Q: How can a nanobody grip a site that mixes greasy aromatic rings with charged side chains, burying the former without stranding the latter? The target here is bacterial alpha-ribazole phosphatase.

Target sequence: MQLYLIRHPTPQVAMGICYGRTDLALAGDVAAAAARIAPQLPTQAPLFTSPLQRCRQLADALHPAPRSDPRLREMNFGAWEMRPWNQIQREALDGWAADPLGYAPPGGESVAQLQARVQDFVMELRREGLEHAALVTHAGVLKVIVGHSRQLPAREWMALKFEYESVICVSIQ

Starting nanobody: QVQLQESGGGLVQAGGSLRLSCAASGNTSSIIEMGWYRQAPGKEREFVAAIILWWPDEYADSVKGRFTISRDNAKNTVYLQMNSLKPEDTAVYYCASDFGEYWGQGTQVTVSS

This is the structural model for those sequences.
């Protein structure tokens, strides 16, 4: 299956603010973003989206009937959400640095929990027998999917970088 | 207990390029963020760019598309590639870690018109 991975456009949020599950609005023109992305997608492929509005609004502009799935949400940073990174307590940041896969912010999720729900979605999607599919989602989800596709170790796929509105095609066996 | 040392500053003509380096030493295993700040004469220190664990790289609006931050984990070194330099980019550039808990000594960047 050929999977077209799309990162949402720039959200409306101040620089240096932690966010993930918070349902931020888009900063820019979603129709213009869709016009740049649409030529890179296969015609008539099923499109799946995170339910968060920064993804859903782009998905609605790209496809007449996007399929929403909560497993495509960004990582939930819990109590860190909407705080400046420089106001998060040092002890919490040290705990995260010491165990990047297993540490969960209070009321949030760990990277390992994100990985599990994204992998569960991809496994279910494979059973549909699709030749092509498109996903409108977030950087954390893209890291999991691209990292697995390229068989990268955890420290490498966690460091992967994706531009807003980027389109990446991967093969899922 | 983190020490930061900048290098790569200098004089460059407008439109030119320069690459800054920041080497981290000491207790580097717990560093979650490394970034660049700058201070022009008579102005407050301002944010330029940062790399944060897991998080997308962050840039000040004034440098987006011109500057690129990158990291070499094997050397505990962060780089700032500065392209299409303008006279308003003239400043002392400081490396910082963990959101300003640790600071380097600074390196001068001067962009002539």
């Amino acid at each position: 299956m050929q999977l077209y991975l799309i990162r949402h456009p720039t959200p409306q949020v101040a620089m240096g603010i932690c966010y993930g599950r918070t349902d931020l609005a888009l900063a820019g023109d979603v129709a213009a973003a869709a016009a740049r992305i649409a030529p890179q997608l296969p015609t008539q492929a099923p499109l799946f989206t995170s339910p968060l509005q920064r993804c859903r609004q782009l998905a609605d502009a790209l496809h007449p009937a996007p399929r929403s799935d909560p497993r495509l949400r960004e990582m939930n940073f819990g109590a860190w959400e909407m705080r400046p990174w420089n106001q998060i307590q040092r002890e919490a940041l040290d705990g995260w640095a010491a165990d990047p896969l297993g540490y969960a912010p209070p009321g949030g999720e760990s990277v390992a929990q994100l990985q599990a729900r994204v992998q569960d979605f991809v496994m279910e999607l494979r059973r549909e027998g699709l030749e092509h599919a498109a996903l409108v989602t977030h950087a954390g989800v893209l890291k999991v999917i691209v990292g697995h596709s390229r068989q990268l170790p955890a420290r490498e796929w966690m460091a992967l970088k994706f531009e807003y509105e980027s389109v990446i095609c991967v093969s899922i066996q | 207990q983190v020490q930061l040392q900048e290098s790569g500053g200098g004089l460059v003509q407008a439109g030119g390029s320069l690459r800054l380096s920041c080497a981290a030493s000491g207790n580097t295993s717990s560093i979650i963020e490394m970034g660049w700040y700058r201070q022009a004469p008579g102005k407050e220190r301002e944010f330029v760019a940062a790399i944060i664990l897991w998080w997308p790289d962050e840039y000040a609006d004034s440098v987006k598309g011109r500057f690129t931050i990158s990291r070499d984990n094997a050397k505990n070194t962060v780089y700032l590639q500065m392209n299409s330099l303008k006279p308003e980019d003239t400043a002392v550039y400081y490396c910082a870690s963990d959101f300003g808990e640790y600071w380097g000594q600074g390196t001068q960047v001067t962009v002539s018109s």

A: Every structure and outcome here is computed, and none rests on a binding measurement. Numbering runs sequentially along each chain, without an antibody scheme. Initially, the binder's CDR2 sets W54 and W55 against largely hydrophobic surfaces, while its acidic residues pair with target R90 and K161. Each mutant is compared with the parent sequence, the best design so far.

Q: What does S30→A/D57→E do?

A: It underperforms in silico. In the parent sequence, S30 grazes target R90 and A97, and D57 forms a salt bridge with target K161. Glutamate keeps the charge but adds a carbon, which may misalign that pair. The mutant cannot be placed reliably, however, and neither substitution can be singled out.

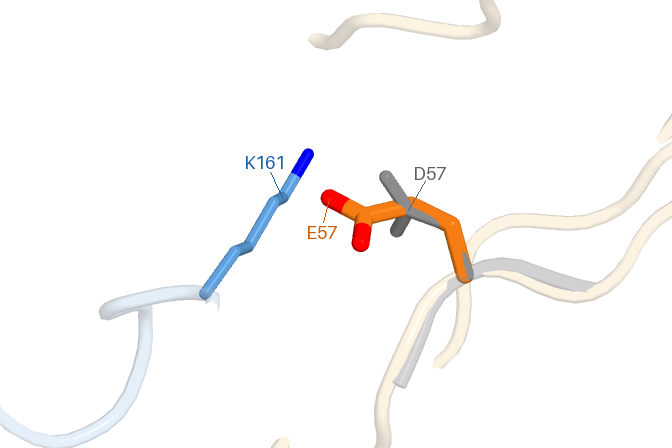
D57→E overlaid on the parent pose near target K161, with the old side chain gray, the new one orange and target residues blue. These views use one predicted model apiece and draw its polar contacts as dashes; the text goes by what most predictions agree on, which may be fewer bonds.

Q: And W54→I?

A: This is inferior by the score. W54 occupies a target pocket lined by W96, V111, L114, G140, K143, W157 and M158. The mutant's pose is uncertain, but isoleucine is probably too small to replace the indole in this arrangement.

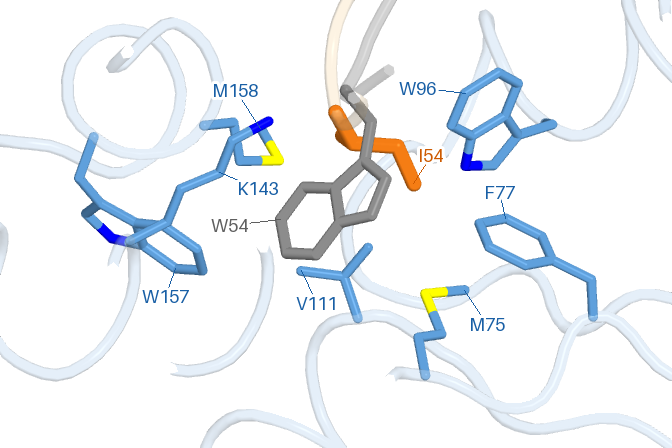
W54→I among target residues including W96, V111, W157 and M158.

Q: How about I32→W/D57→N?

A: It underperforms in silico and has no dependable pose. I32, in CDR1, rests against target L93, where tryptophan might be crowded. Asparagine also removes the charge facing target K161, so either change could contribute.

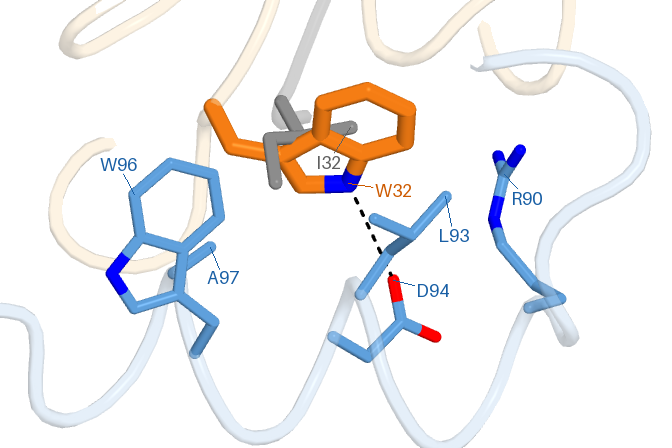
I32→W near target R90, L93, D94, W96 and A97.

Q: What about D57→T alone?

A: The mutant is inferior by the score, and its placement is unresolved. Neutral threonine cannot form the salt bridge to target K161, so this single substitution suggests that the charge pair matters.

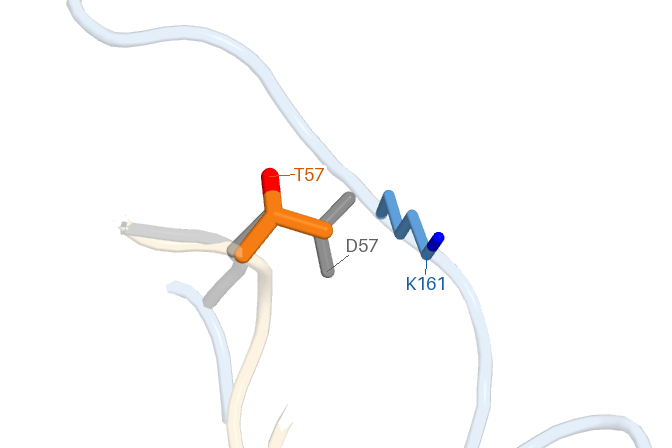
D57→T overlaid on the parent pose beside target K161.

Q: And W54→N/Y59→W?

A: It underperforms badly in silico, with no trustworthy pose. Small, polar asparagine replaces the pocket-filling ring, plausibly sacrificing hydrophobic burial. Y59 only brushes target M15, although a bulkier residue there could also cost something.

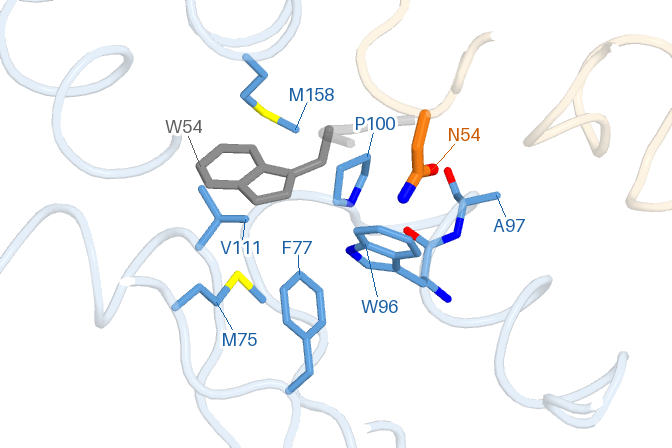
W54→N overlaid on the parent pose near target F77, W96, V111 and M158.

Q: What comes of I32→V/E58→L?

A: It outperforms in silico and becomes the parent sequence. V32 keeps the contact with target L93 and adds A97, while binder S30 gains a backbone hydrogen bond to target R90. In CDR2, L58 loses glutamate's hydrogen bond to the target's G16 backbone and only skims M15 and G16. The smaller valine may let CDR1 settle closer, but its effect is not isolated.

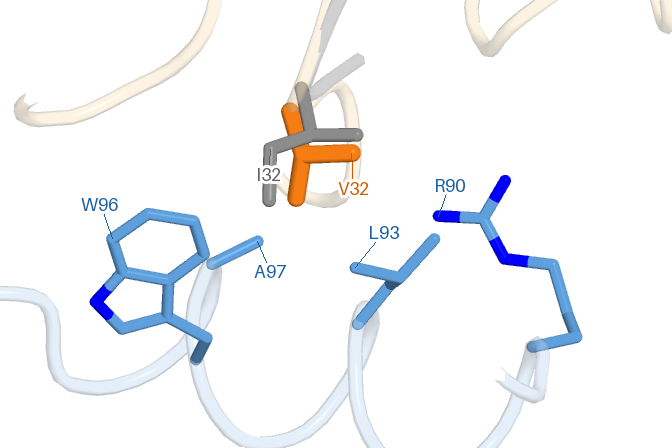
I32→V near target R90, L93, W96 and A97.

Q: And D57→E/E101→F?

A: This is far inferior by the score, and its pose is unclear. Phenylalanine cannot maintain the salt bridge from E101, in CDR3, to target R90, and the acid facing target K161 lengthens. Both charged anchors may be disturbed together.

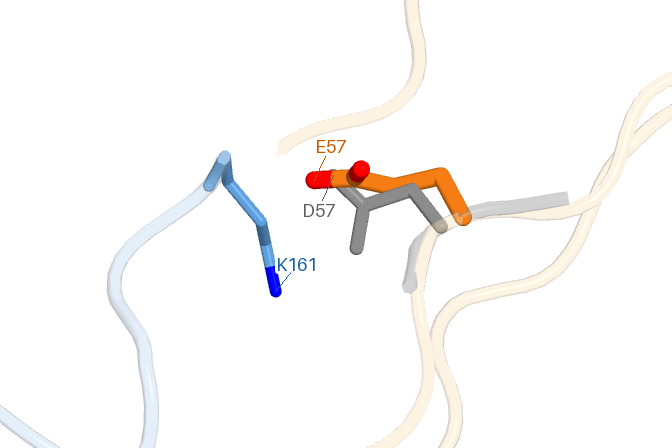
D57→E beside target K161.

Q: How does L53→H/D98→E fare?

A: It underperforms heavily in silico. L53, in CDR2, now lies against target W96 and M158, and D98, in CDR3, pairs with target R90. No reliable pose emerges, but histidine may be too polar for that patch, or glutamate too long for that pair.

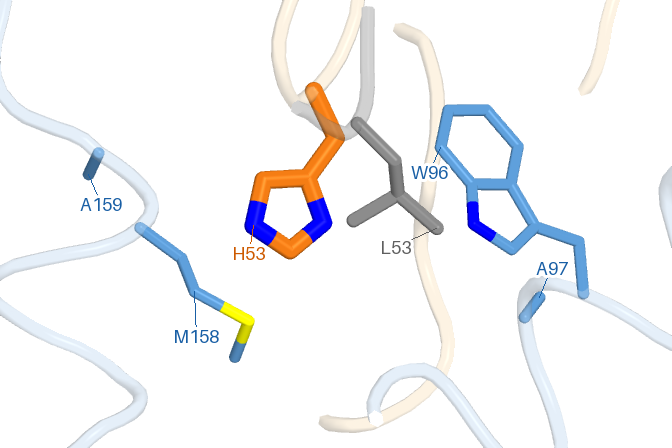
L53→H near target W96, A97, M158 and A159.

Q: What about I31→L/L53→Y?

A: By the score it is far inferior, with placement in doubt. I31, in CDR1, scarcely reaches target A97, though altered branching could affect the loop. Tyrosine may be too bulky for leucine's spot against target W96 and M158.

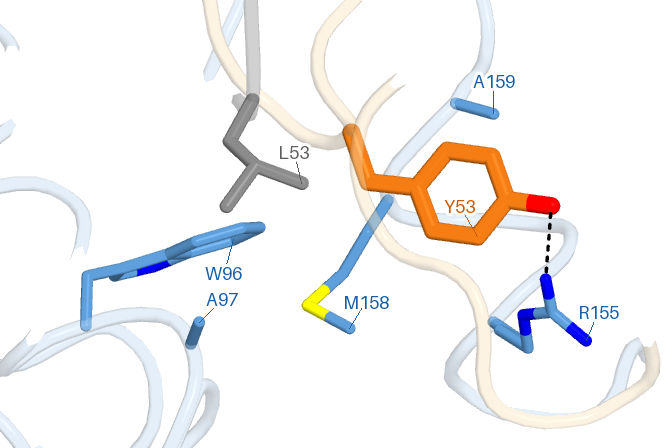
L53→Y near target W96, R155 and M158.

Q: And I52→T/F99→Y?

A: It underperforms by a wide margin in silico and cannot be positioned confidently. I52 in CDR2 and F99 in CDR3 both contact target W85, and F99 also meets target N86 and L93. Each substitution brings a hydroxyl, which may be costly to bury here.

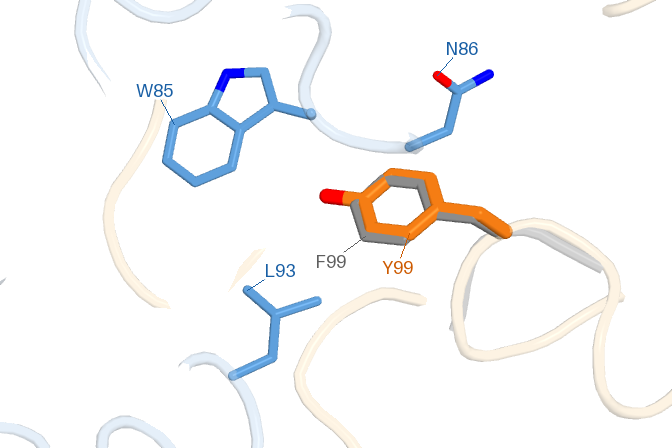
F99→Y overlaid on the parent pose near target W85, N86 and L93.

Q: What does P56→H do?

A: It is superior by the score and is carried forward. Proline at this CDR2 position contacts target R7, whereas histidine lies against target W85, and the pose shifts. Binder V32 trades target A97 for R90, L53 trades target M158 for A97, and W54 trades target V111 for P100. The gain could reflect contact between the rings, or a backbone freed from proline's constraint.

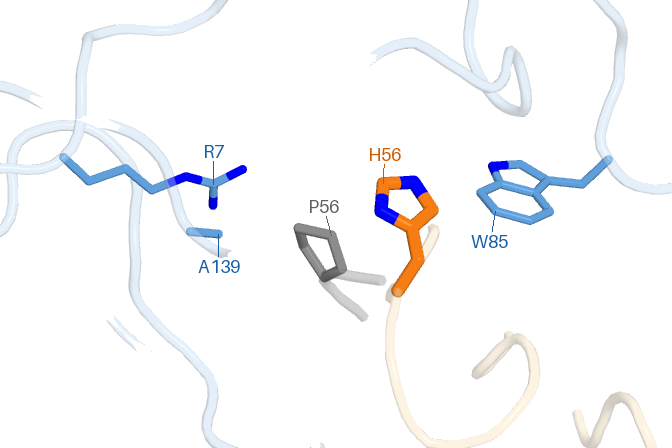
P56→H near target R7, W85 and A139.

Q: And H56→F/D57→E?

A: It is far inferior by the score. F56 reaches target F77 and W96 as well as W85, and E57 retains the salt bridge to target K161. That lysine loses a backbone hydrogen bond with binder framework residue I69 but gains one with binder W54. These contacts do not explain so large a drop.

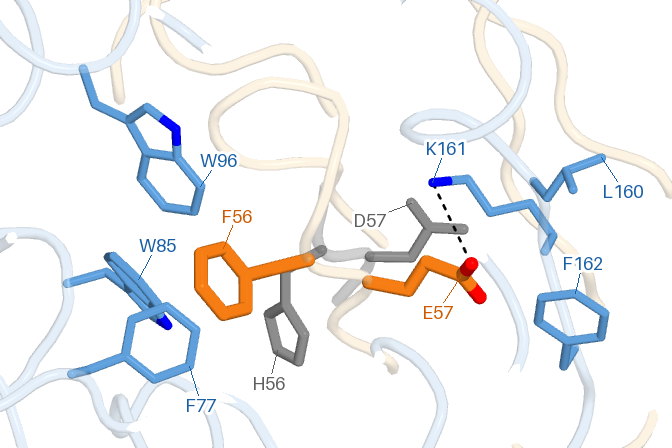
H56→F/D57→E near target F77, W85, W96 and K161.

Q: How about F99→I?

A: It underperforms sharply in silico. Phenylalanine covers target W85, N86 and L93, while isoleucine merely grazes N86. Binder W55 picks up target W85, but framework F47 loses target M15. A broad, flat ring seems to span this patch as a branched chain cannot.

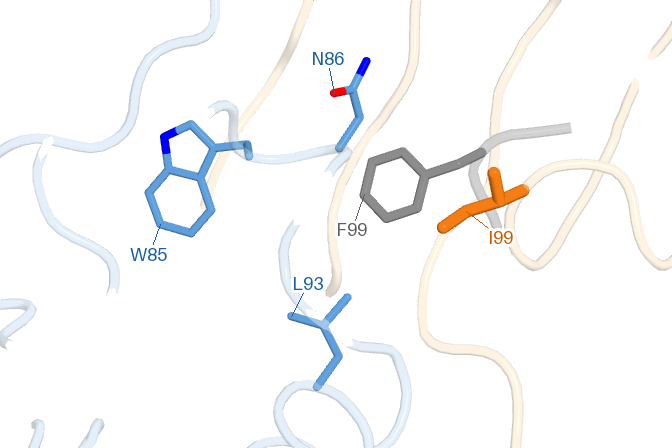
F99→I near target W85, N86 and L93.

Q: And I52→K/F99→L?

A: The mutant is far inferior by the score, with no settled pose. Both original residues lean on target W85. Lysine probably brings an unwelcome charge to that surface, while leucine gives up the aromatic ring.

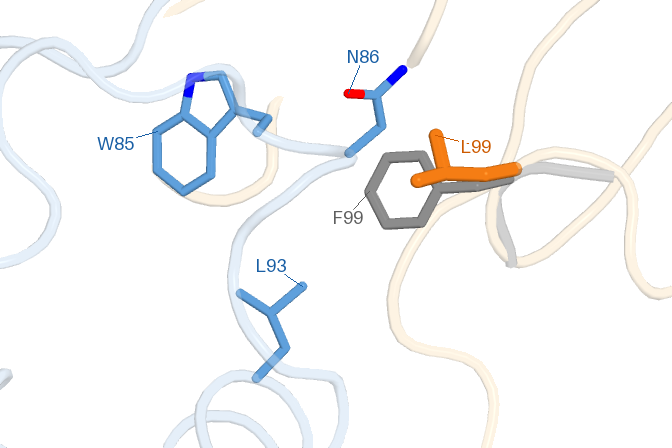
F99→L overlaid on the parent pose near target W85, N86 and L93.

Q: What happens with W54→M/L58→E?

A: It outperforms in silico and is the new parent sequence. Restored E58 regains its hydrogen bond to the target's G16 backbone and contacts M15 as well as G16, which leucine already meets. W54, by now largely out of its original pocket, contacts target W96, P100 and M158; methionine only brushes M158 and A159. Binder L53 exchanges target A97 for W80 and L93. The shifted pose may make the indole dispensable, though the two substitutions' effects cannot be separated.

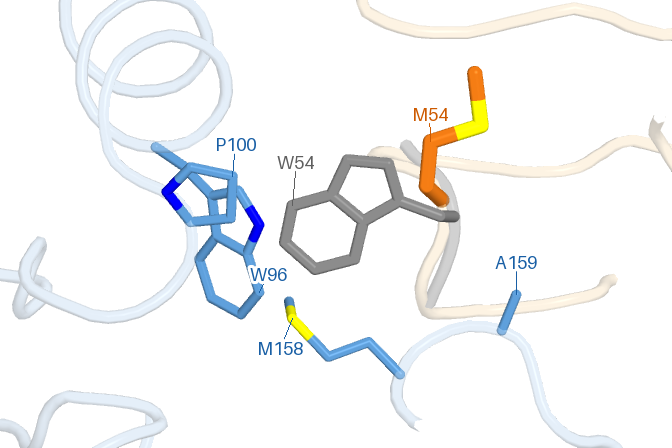
W54→M near target W96, P100, M158 and A159.

Q: And D57→Y/F99→M?

A: It underperforms greatly in silico. Y57 contacts target A159 and K161 and hydrogen-bonds to the A159 backbone, but the salt bridge is gone. Binder Y59 replaces I69 as a hydrogen-bond partner of K161. M99 keeps target N86 while losing W85 and L93. The new contacts apparently cannot offset the missing charge and ring.

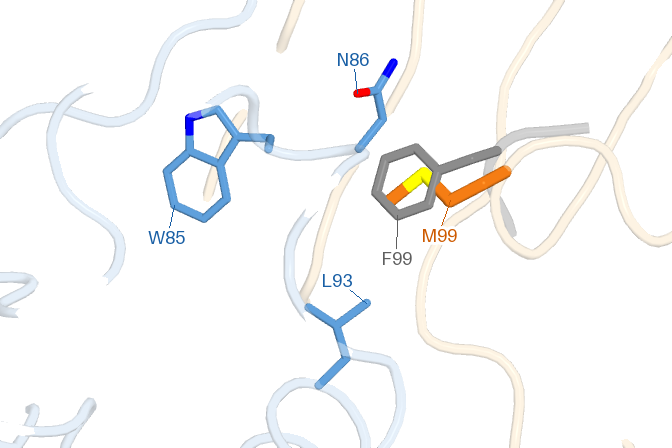
F99→M near target W85, N86 and L93.

Q: What about L53→G?

A: It is inferior by the score. Leucine nestles among target W80, W85, L93 and W96, whereas glycine makes no lasting contact. Binder V32 gains target D94, and M54 gains target P100 and R155, but the lost burial or a floppier loop probably outweighs these.

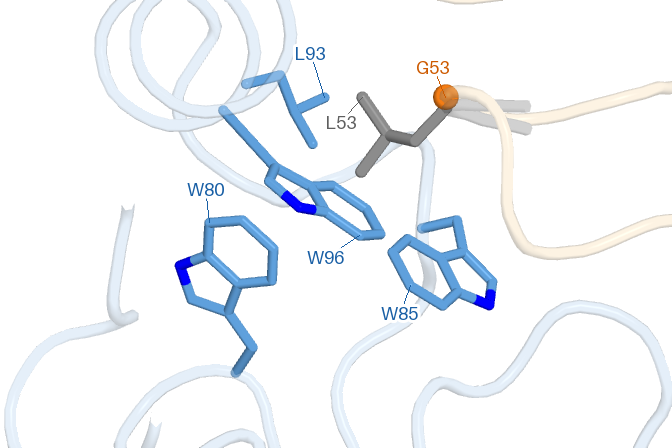
L53→G among target W80, W85, L93 and W96.

Q: And L53→I/M54→E?

A: It underperforms in silico. I53 keeps target L93 and W96 but loses W80 and W85, suggesting that the position of the branch matters. E54, like methionine, only skims target M158 and A159, though its charge may carry a separate cost.

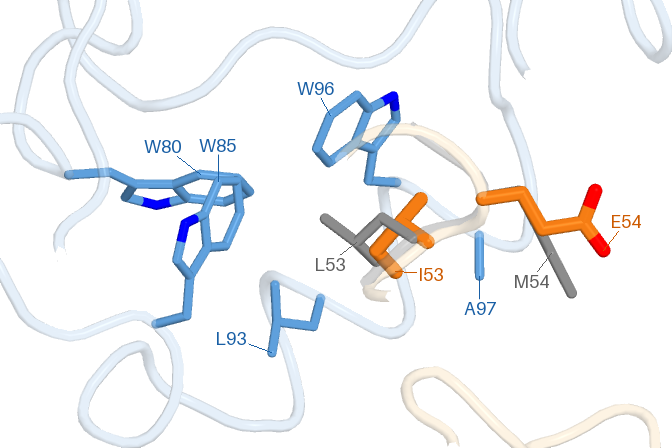
L53→I/M54→E near target W80, W85, L93 and W96.

Q: Which design is best overall?

A: The one carrying I32→V/W54→M/P56→H, with position 58 back to glutamate. It is far superior to the start by the score, and its interface is predicted with confidence.

Final sequence: QVQLQESGGGLVQAGGSLRLSCAASGNTSSIVEMGWYRQAPGKEREFVAAIILMWHDEYADSVKGRFTISRDNAKNTVYLQMNSLKPEDTAVYYCASDFGEYWGQGTQVTVSS

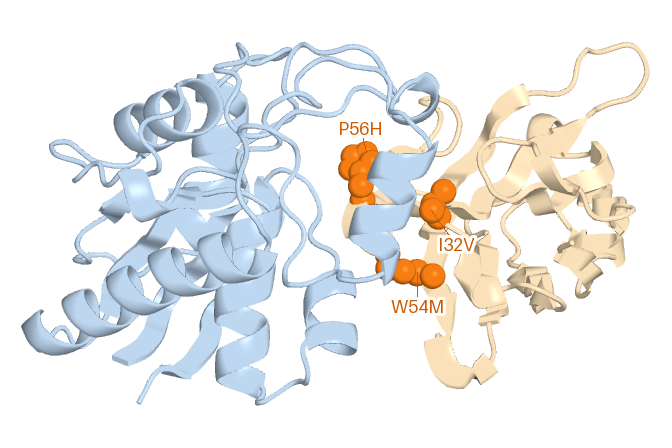
The final complex, with the target pale blue, the binder pale orange and the side chains of I32→V/W54→M/P56→H as orange spheres.

Q: What does this target want from a binder?

A: The predictions favor a closely fitted hydrophobic core with acids at its edges. On the binder, phenylalanine at 99 and leucine at 53 cover the target's W85 and L93 patch, supported by I52, H56 and a compact V32. A tryptophan occupies the pocket around target V111, L114 and K143: W54 at the start, but W55 in the final design, where 54 accepts methionine.

Around that core, they favor binder D57 facing target K161, D98 and E101 facing target R90, and E58 hydrogen-bonding to the target's G16 backbone. They disfavor removing the ring at 99, stripping the side chain at 53, shrinking the tryptophan while it fills the pocket, and neutralizing 57. Polar residues at 52 or 53 and longer acids at 57 or 98 also look unfavorable, though only paired substitutions support that.